# A nanobody against the archaeal UPF0147 protein AMDU3_IPLC00001G0366

The nanobody covers a helical surface of this protein, where methionine, leucine, isoleucine and tyrosine side chains lie among threonines and charged residues.

Target: MDEMTQILVDTTKMLDDLISDYSVPRNIRKNIQAAKLKLSQNKGSLDVRAATSISTLDEIVNDPNTPGHARTLIYTIMGKLEILQKKASTLH

Starting nanobody: QVQLVESGGGLVQAGGSLRLSCAASGFTFSIAAIYWYRQAPGKEREWVAAIVISRGITEYADSVKGRFTISRDNAKNTVYLQMNSLKPEDTAVYYCYVYASGKYWGQGTQVTVSA

Structure prediction before any mutation:
């Protein structure tokens, strides 16, 4: 499994864990699901899908209703997606 | 192989201080979030603090805000938990935790706060 595919698999698992974490408010979980869908859709280049997902996640971390433990995991996901975005963008 | 090794636990009087360390290896430290959890006897494990290594962003449980400080030393791949103004209620086994390619826990370090 190549490095970009591994990042995508790992971040998808992390997103799924957050979506199923009922200590996270329902509206936050729905917004996390939206970020996952932008990443997993079959349209657009991977670097653009990563960037769009990062933008959605950035809004979630700035929401005061996002719990601290979830916010820190979201930042981890964003960091991994930034690596993915850079790698995918170098394939022109 | 992911490893987390906690140290720095011990017995301390109420009002005292301790500094815990978590030495990490086997994953990309620079983009991780490292968590401290604790478990008191007969209680469920509870989240205490977290640090996003890349950004230095910290989060705390309400019960420890203002008393505990999480920090990192990137050169040593180590996270610290400075615990001040300790209370008997802080008595627990403290665990370091990371979500990397999977979920990994350290072995834990005992903190005991006497009245």
């Amino acid at each position: 499994m190549d490095e970009m595919t591994q990042i995508l698999v790992d971040t998808t698992k992390m997103l799924d864990d957050l979506i199923s974490d009922y200590s996270v408010p329902r509206n936050i979980r729905k917004n996390i699901q939206a970020a996952k869908l932008k990443l997993s859709q079959n349209k657009g280049s991977l670097d653009v899908r990563a960037a769009t997902s990062i933008s959605t996640l950035d809004e979630i971390v700035n929401d005061p209703n996002t719990p601290g433990h979830a916010r820190t995991l979201i930042y981890t996901i964003m960091g991994k997606l930034e690596i993915l975005q850079k790698k995918a963008s170098t394939l022109h | 192989q992911v490893q987390l090794v906690e140290s720095g636990g011990g017995l301390v009087q109420a009002g005292g201080s301790l500094r815990l360390s978590c030495a990490a290896s086997g994953f990309t430290f620079s983009i991780a979030a490292i968590y401290w959890y604790r478990q008191a006897p007969g209680k469920e494990r509870e989240w205490v603090a977290a640090i996003v290594i890349s950004r230095g962003i910290t989060e705390y449980a309400d019960s420890v805000k203002g008393r505990f400080t999480i920090s990192r030393d990137n050169a040593k791949n180590t996270v610290y938990l400075q615990m001040n103004s300790l209370k008997p209620e802080d008595t627990a086994v403290y665990y370091c935790y990371v979500y990397a390619s999977g979920k990994y826990w350290g072995q834990g370090t005992q903190v005991t706060v006497s009245a």

The structures and binding effects described here may be plausible, but all are computed and none is measured. Residues are numbered sequentially along each chain, with no antibody scheme. Every swap is in the binder, whose three binding loops are CDR1, CDR2 and CDR3.

## CDR2 and CDR3 against the helices

Is predicted binding lower or higher after V52W and E59N in CDR2, together with Y99W in CDR3? Much lower. In the starting design, V52 packs against target T72 and Y75, E59 forms a salt bridge with target R71, and Y99 lies on target M14, D17 and L73, hydrogen bonding to D17. The variant has no reliable pose. Added bulk or the lost charge could be responsible, but the three swaps cannot be separated.

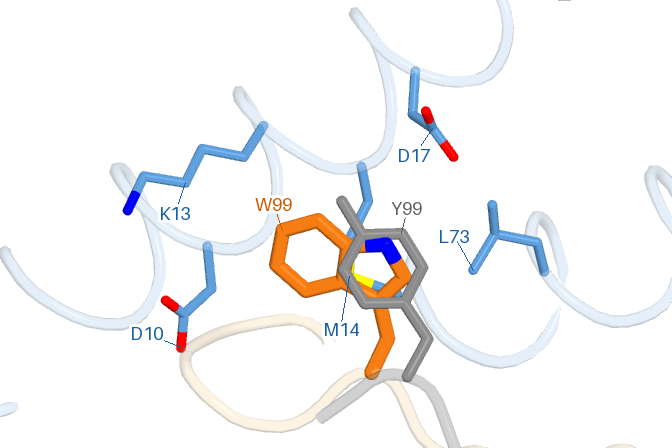
Y99W beside target D10, K13, M14, D17 and L73, with the old side chain in gray, the new one in orange and target residues in blue. Only one of the repeated predictions is pictured each time, with dashes for its possible hydrogen bonds; the text counts only contacts that most of the models share.

Which is predicted to bind more tightly, the starting design or a variant with A50S and V52L in CDR2 and Y99F in CDR3? The variant, by far. S50 adds a hydrogen bond to target T72, where alanine only packed. L52 keeps target Y75 but leaves T72. F99, lacking a hydroxyl, gives up the bond to target D17 but adds target K13 to its packing.

Elsewhere, binder S101 gains a backbone hydrogen bond to target K13, while CDR1 loses hydrogen bonds to target T72 and T76 and its contact with I83. No single swap can take the credit, and all three carry forward.

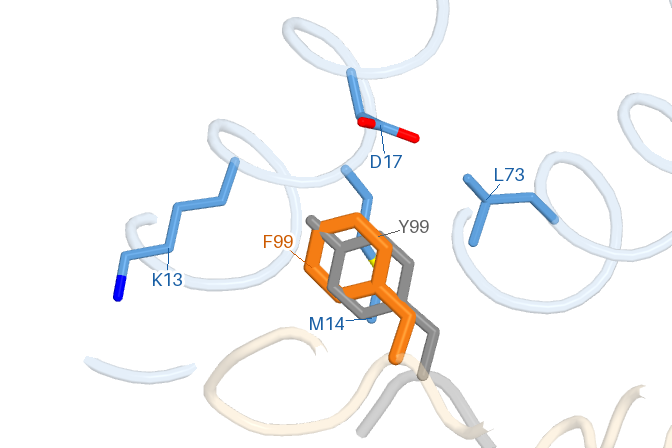
Y99F with target K13, M14, D17 and L73.

Can S101G go into CDR3 without costing binding? No, predicted binding drops sharply. The backbone hydrogen bond to target K13 disappears, and G101 only grazes target D10 and K13. Binder F99 also loses its packing on target D17 and L73, and binder K103 its packing on D17. Glycine has the same backbone bonding groups as serine, so its greater flexibility may be what unsettles the loop.

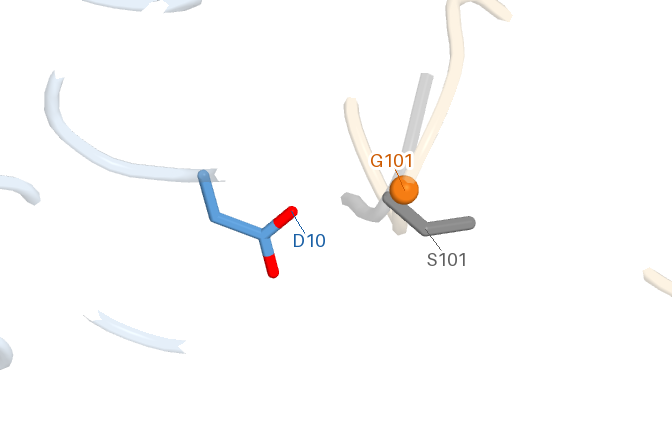
S101G near target D10.

Does predicted binding rise or fall with L52F and I57L in CDR2 and K103R in CDR3? It falls steeply. L52 and I57 both rest on target Y75, while K103 forms a salt bridge with target D17. Each swap keeps the broad chemistry but changes the shape, which may matter in a close fit. With no dependable pose, the loss cannot be traced to any one of them.

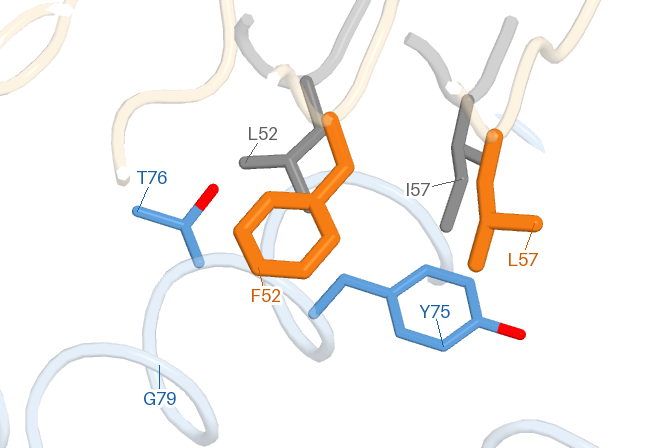
L52F and I57L with target Y75, T76 and G79.

Between the F99L variant and the best design so far, which is expected to hold the target more tightly? The best design so far, by a wide margin. The F99 ring spans target K13, M14, D17 and L73, whereas the leucine variant finds no convincing placement. Leucine is also hydrophobic, but probably lacks the broad, flat face to cover that patch.

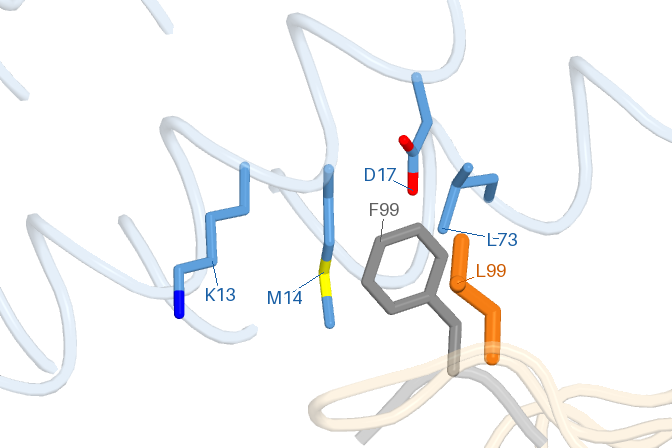
F99L with target K13, M14, D17 and L73.

Is R55F in CDR2 safe for binding? No, the prediction is much worse. In the best design so far, R55 only brushes target Y75. A phenylalanine could in principle stack on that tyrosine, yet the variant yields no trustworthy pose. So light an original contact does not explain so large a loss.

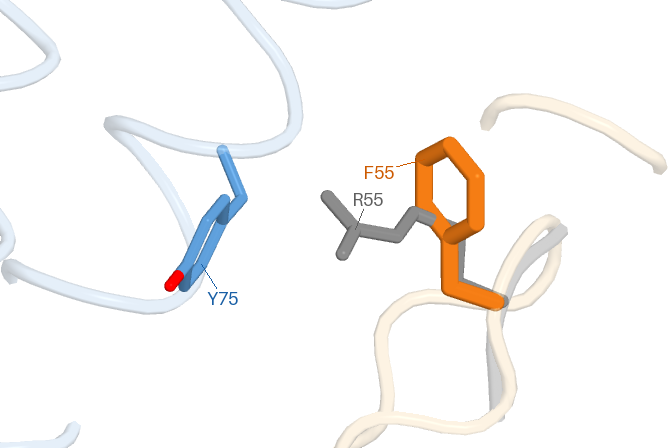
R55F beside target Y75.

## CDR3 and CDR1 around target D17 and L73

Is computed binding weaker or stronger after F99W alone? Far weaker. Tryptophan still packs on target K13 and M14 and makes a hydrogen bond to target D17, but it no longer packs on D17 or L73. Binder S101 also loses its bond to target K13. The larger ring seems to sit differently, and the new hydrogen bond does not make up for the poorer fit.

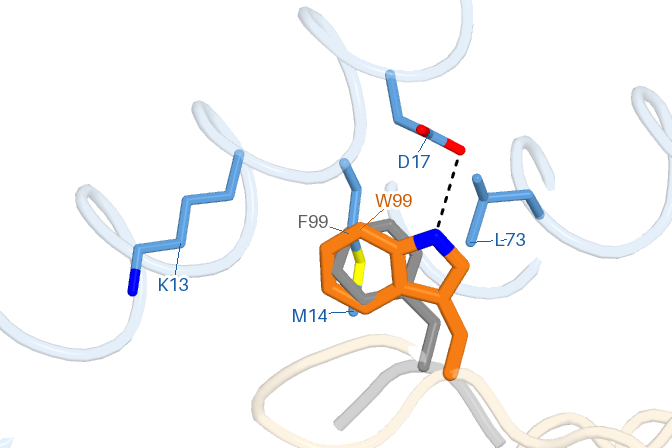
F99W with target K13, M14, D17 and L73.

Which do the predictions favor, the K103Y variant or the best design so far? The best design so far, strongly. K103 lies against target D17 and pairs with its negative charge. Tyrosine is neutral and cannot form that salt bridge, a plausible contributor to the loss, although the variant's pose is too uncertain to confirm it.

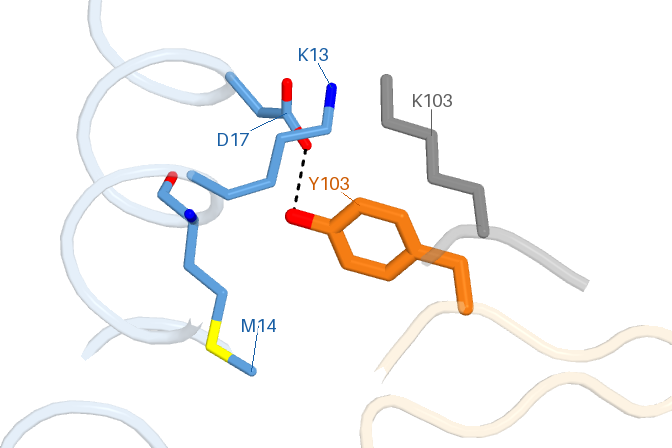
K103Y with target K13, M14 and D17.

Can F99M be made without losing binding? No, a large loss is predicted. No clear pose emerges to replace the ring's contacts with target K13, M14, D17 and L73. Methionine is hydrophobic and flexible, but its thin chain probably cannot stand in for a rigid ring.

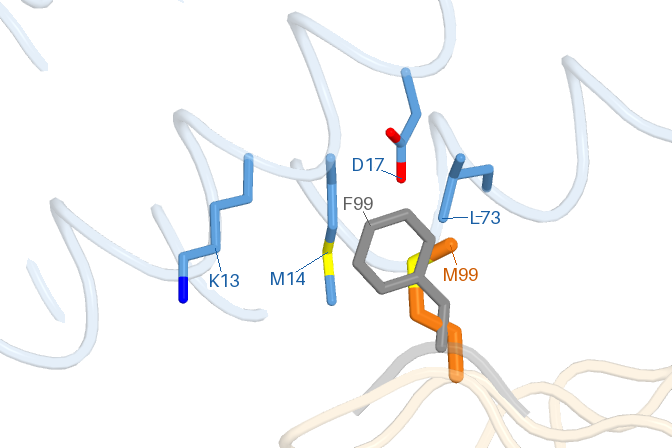
F99M with target K13, M14, D17 and L73.

Does modelled binding go up or down with Y35N in CDR1, I57M in CDR2 and K103I in CDR3? Down, a long way. Y35 packs on target H69 and T72 and hydrogen bonds to the backbone of target L73. I57 rests on target Y75, and K103 pairs with target D17. The variant cannot be placed reliably. Asparagine's shorter reach and the missing positive charge are both candidates, but no swap is tested alone here.

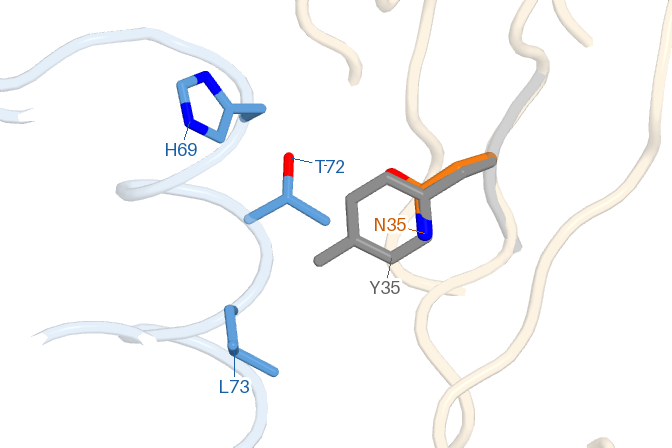
Y35N, laid onto the earlier design's pose, with target H69, T72 and L73.

## CDR1 along the helix from target H69 to I83, and the CDR3 patch

Set the I31L variant beside the best design so far: which is predicted to bind more tightly? The I31L variant. In CDR1, I31 only skims target T76 and K80, whereas L31 packs against target I83. Binder Y35 also gains a hydrogen bond to the backbone of target H69. Leucine branches farther from the backbone than isoleucine, which may help it reach this hydrophobic partner. The swap is kept.

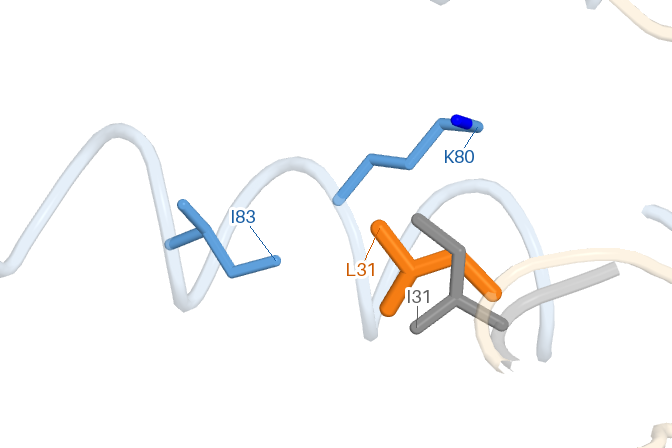
I31L with target K80 and I83.

Can A33L be added to CDR1 with binding intact? No, binding is expected to fall sharply. A33 makes only faint contact with target T72 and T76, which might suggest room to fill, but the leucine variant has no credible pose. The gap may fit little more than a methyl group.

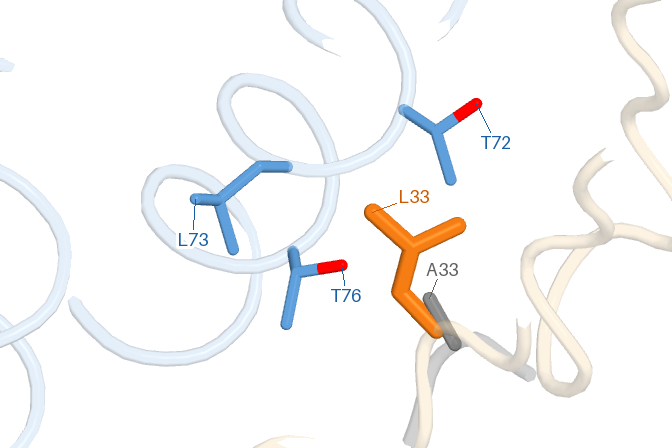
A33L, laid onto the earlier design's pose, with target T72, L73 and T76.

Is predicted binding lower or higher after Y35D? Much lower. Y35 now hydrogen bonds to the backbone of both target H69 and L73, and packs on H69 and T72. The variant does not settle into a dependable pose. Aspartate is probably too short for these contacts, and burying its charge would be costly.

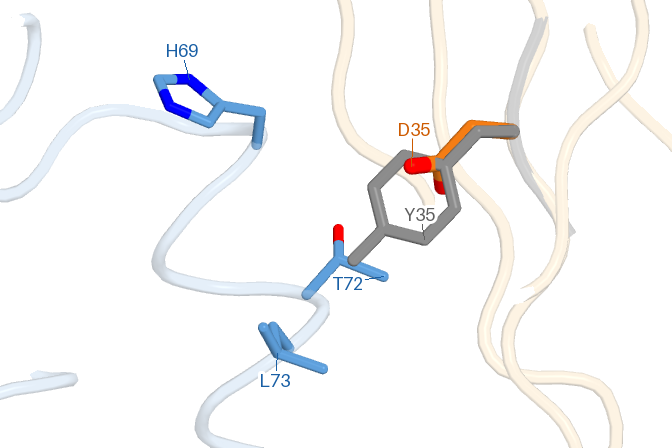
Y35D, laid onto the earlier design's pose, with target H69, T72 and L73.

Which binds better in the model, the F99I variant or the best design so far? The best design so far, by a long way. Of the ring's four target partners, I99 keeps only L73, losing K13, M14 and D17. Binder L31 also leaves target I83, and the hydrogen bonds from binder Y35 to target H69 and from binder S101 to target K13 vanish. The ring appears to steady the interface well beyond its own patch.

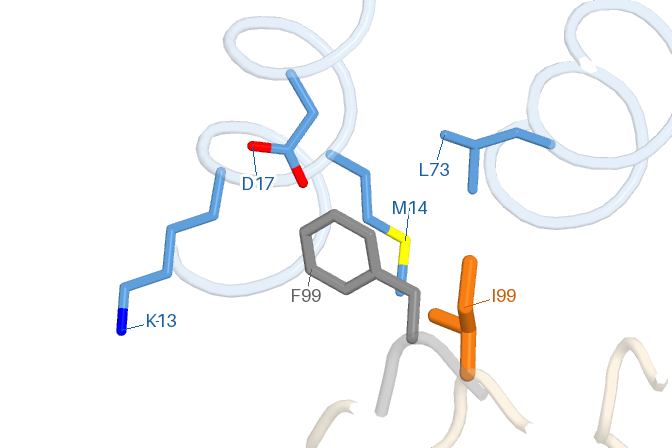
F99I with target K13, M14, D17 and L73.

Can Y35H go in without a penalty to binding? No, the predicted penalty is large. Histidine keeps a ring and can hydrogen bond, yet the variant has no convincing pose. Like asparagine and aspartate, it is shorter than tyrosine, so it may fail to reach the backbone of target H69 and L73 while packing on T72.

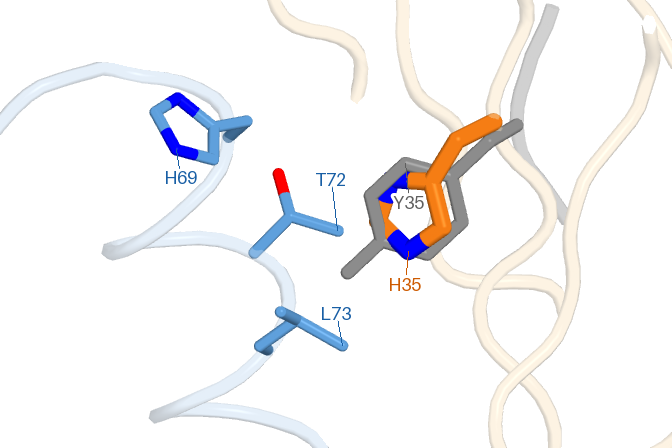
Y35H, laid onto the earlier design's pose, with target H69, T72 and L73.

Does A32N in CDR1 lower or raise predicted binding? It raises it. A32 has no consistent contact with the target, whereas N32 hydrogen bonds to target K80, an amide oxygen being a natural partner for lysine's amino group. Binder Y35 loses its packing and hydrogen bond with target H69, but the new bond appears to outweigh that. The swap is kept.

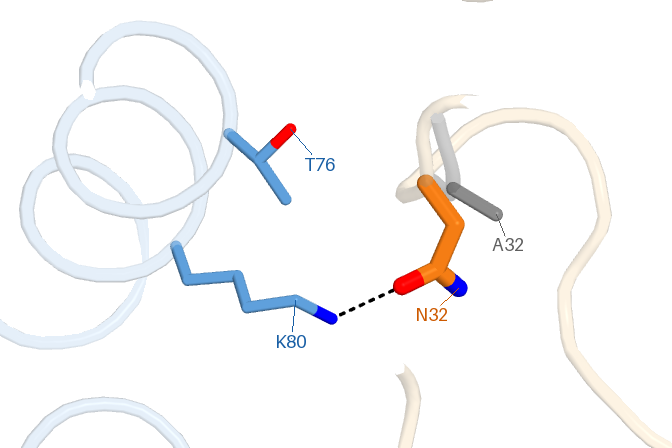
A32N with target T76 and K80.

## What this surface asks of a binder

The best design overall carries I31L, A32N, A50S, V52L and Y99F. It is predicted to bind far better than the start, and its interface is modelled with confidence.

Final nanobody: QVQLVESGGGLVQAGGSLRLSCAASGFTFSLNAIYWYRQAPGKEREWVASILISRGITEYADSVKGRFTISRDNAKNTVYLQMNSLKPEDTAVYYCYVFASGKYWGQGTQVTVSA

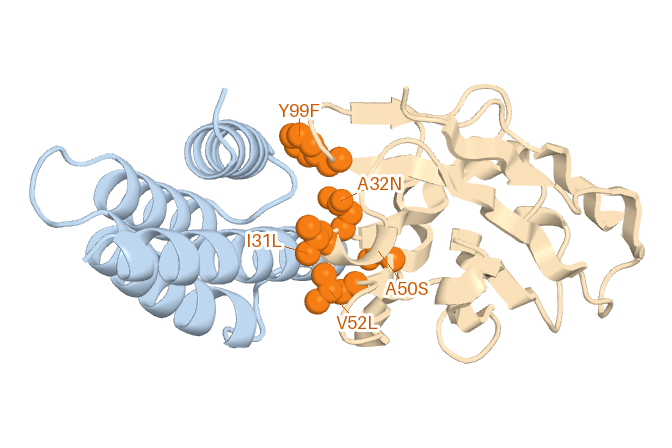
The whole final complex, with the target in pale blue, the binder in pale orange and the side chains that differ from the start as orange spheres.

At target K13, M14, D17 and L73, the predictions favor phenylalanine at binder position 99, supported by serine at 101 and a lysine at 103 that pairs with D17. They favor tyrosine at binder 35, reaching the backbone of target L73, and a small residue at 33. At the edge, leucine at binder 31 suits target I83, and asparagine at 32 suits target K80.

The favored design also has binder S50 bonding to target T72, L52 and I57 against target Y75, E59 paired with target R71, and framework W47 on target G68 and H69, though none of these is tested alone.

The predictions argue against aliphatic side chains or tryptophan at binder 99, shorter residues at 35, added bulk at 33, glycine at 101, phenylalanine at 55 and giving up the positive charge at 103.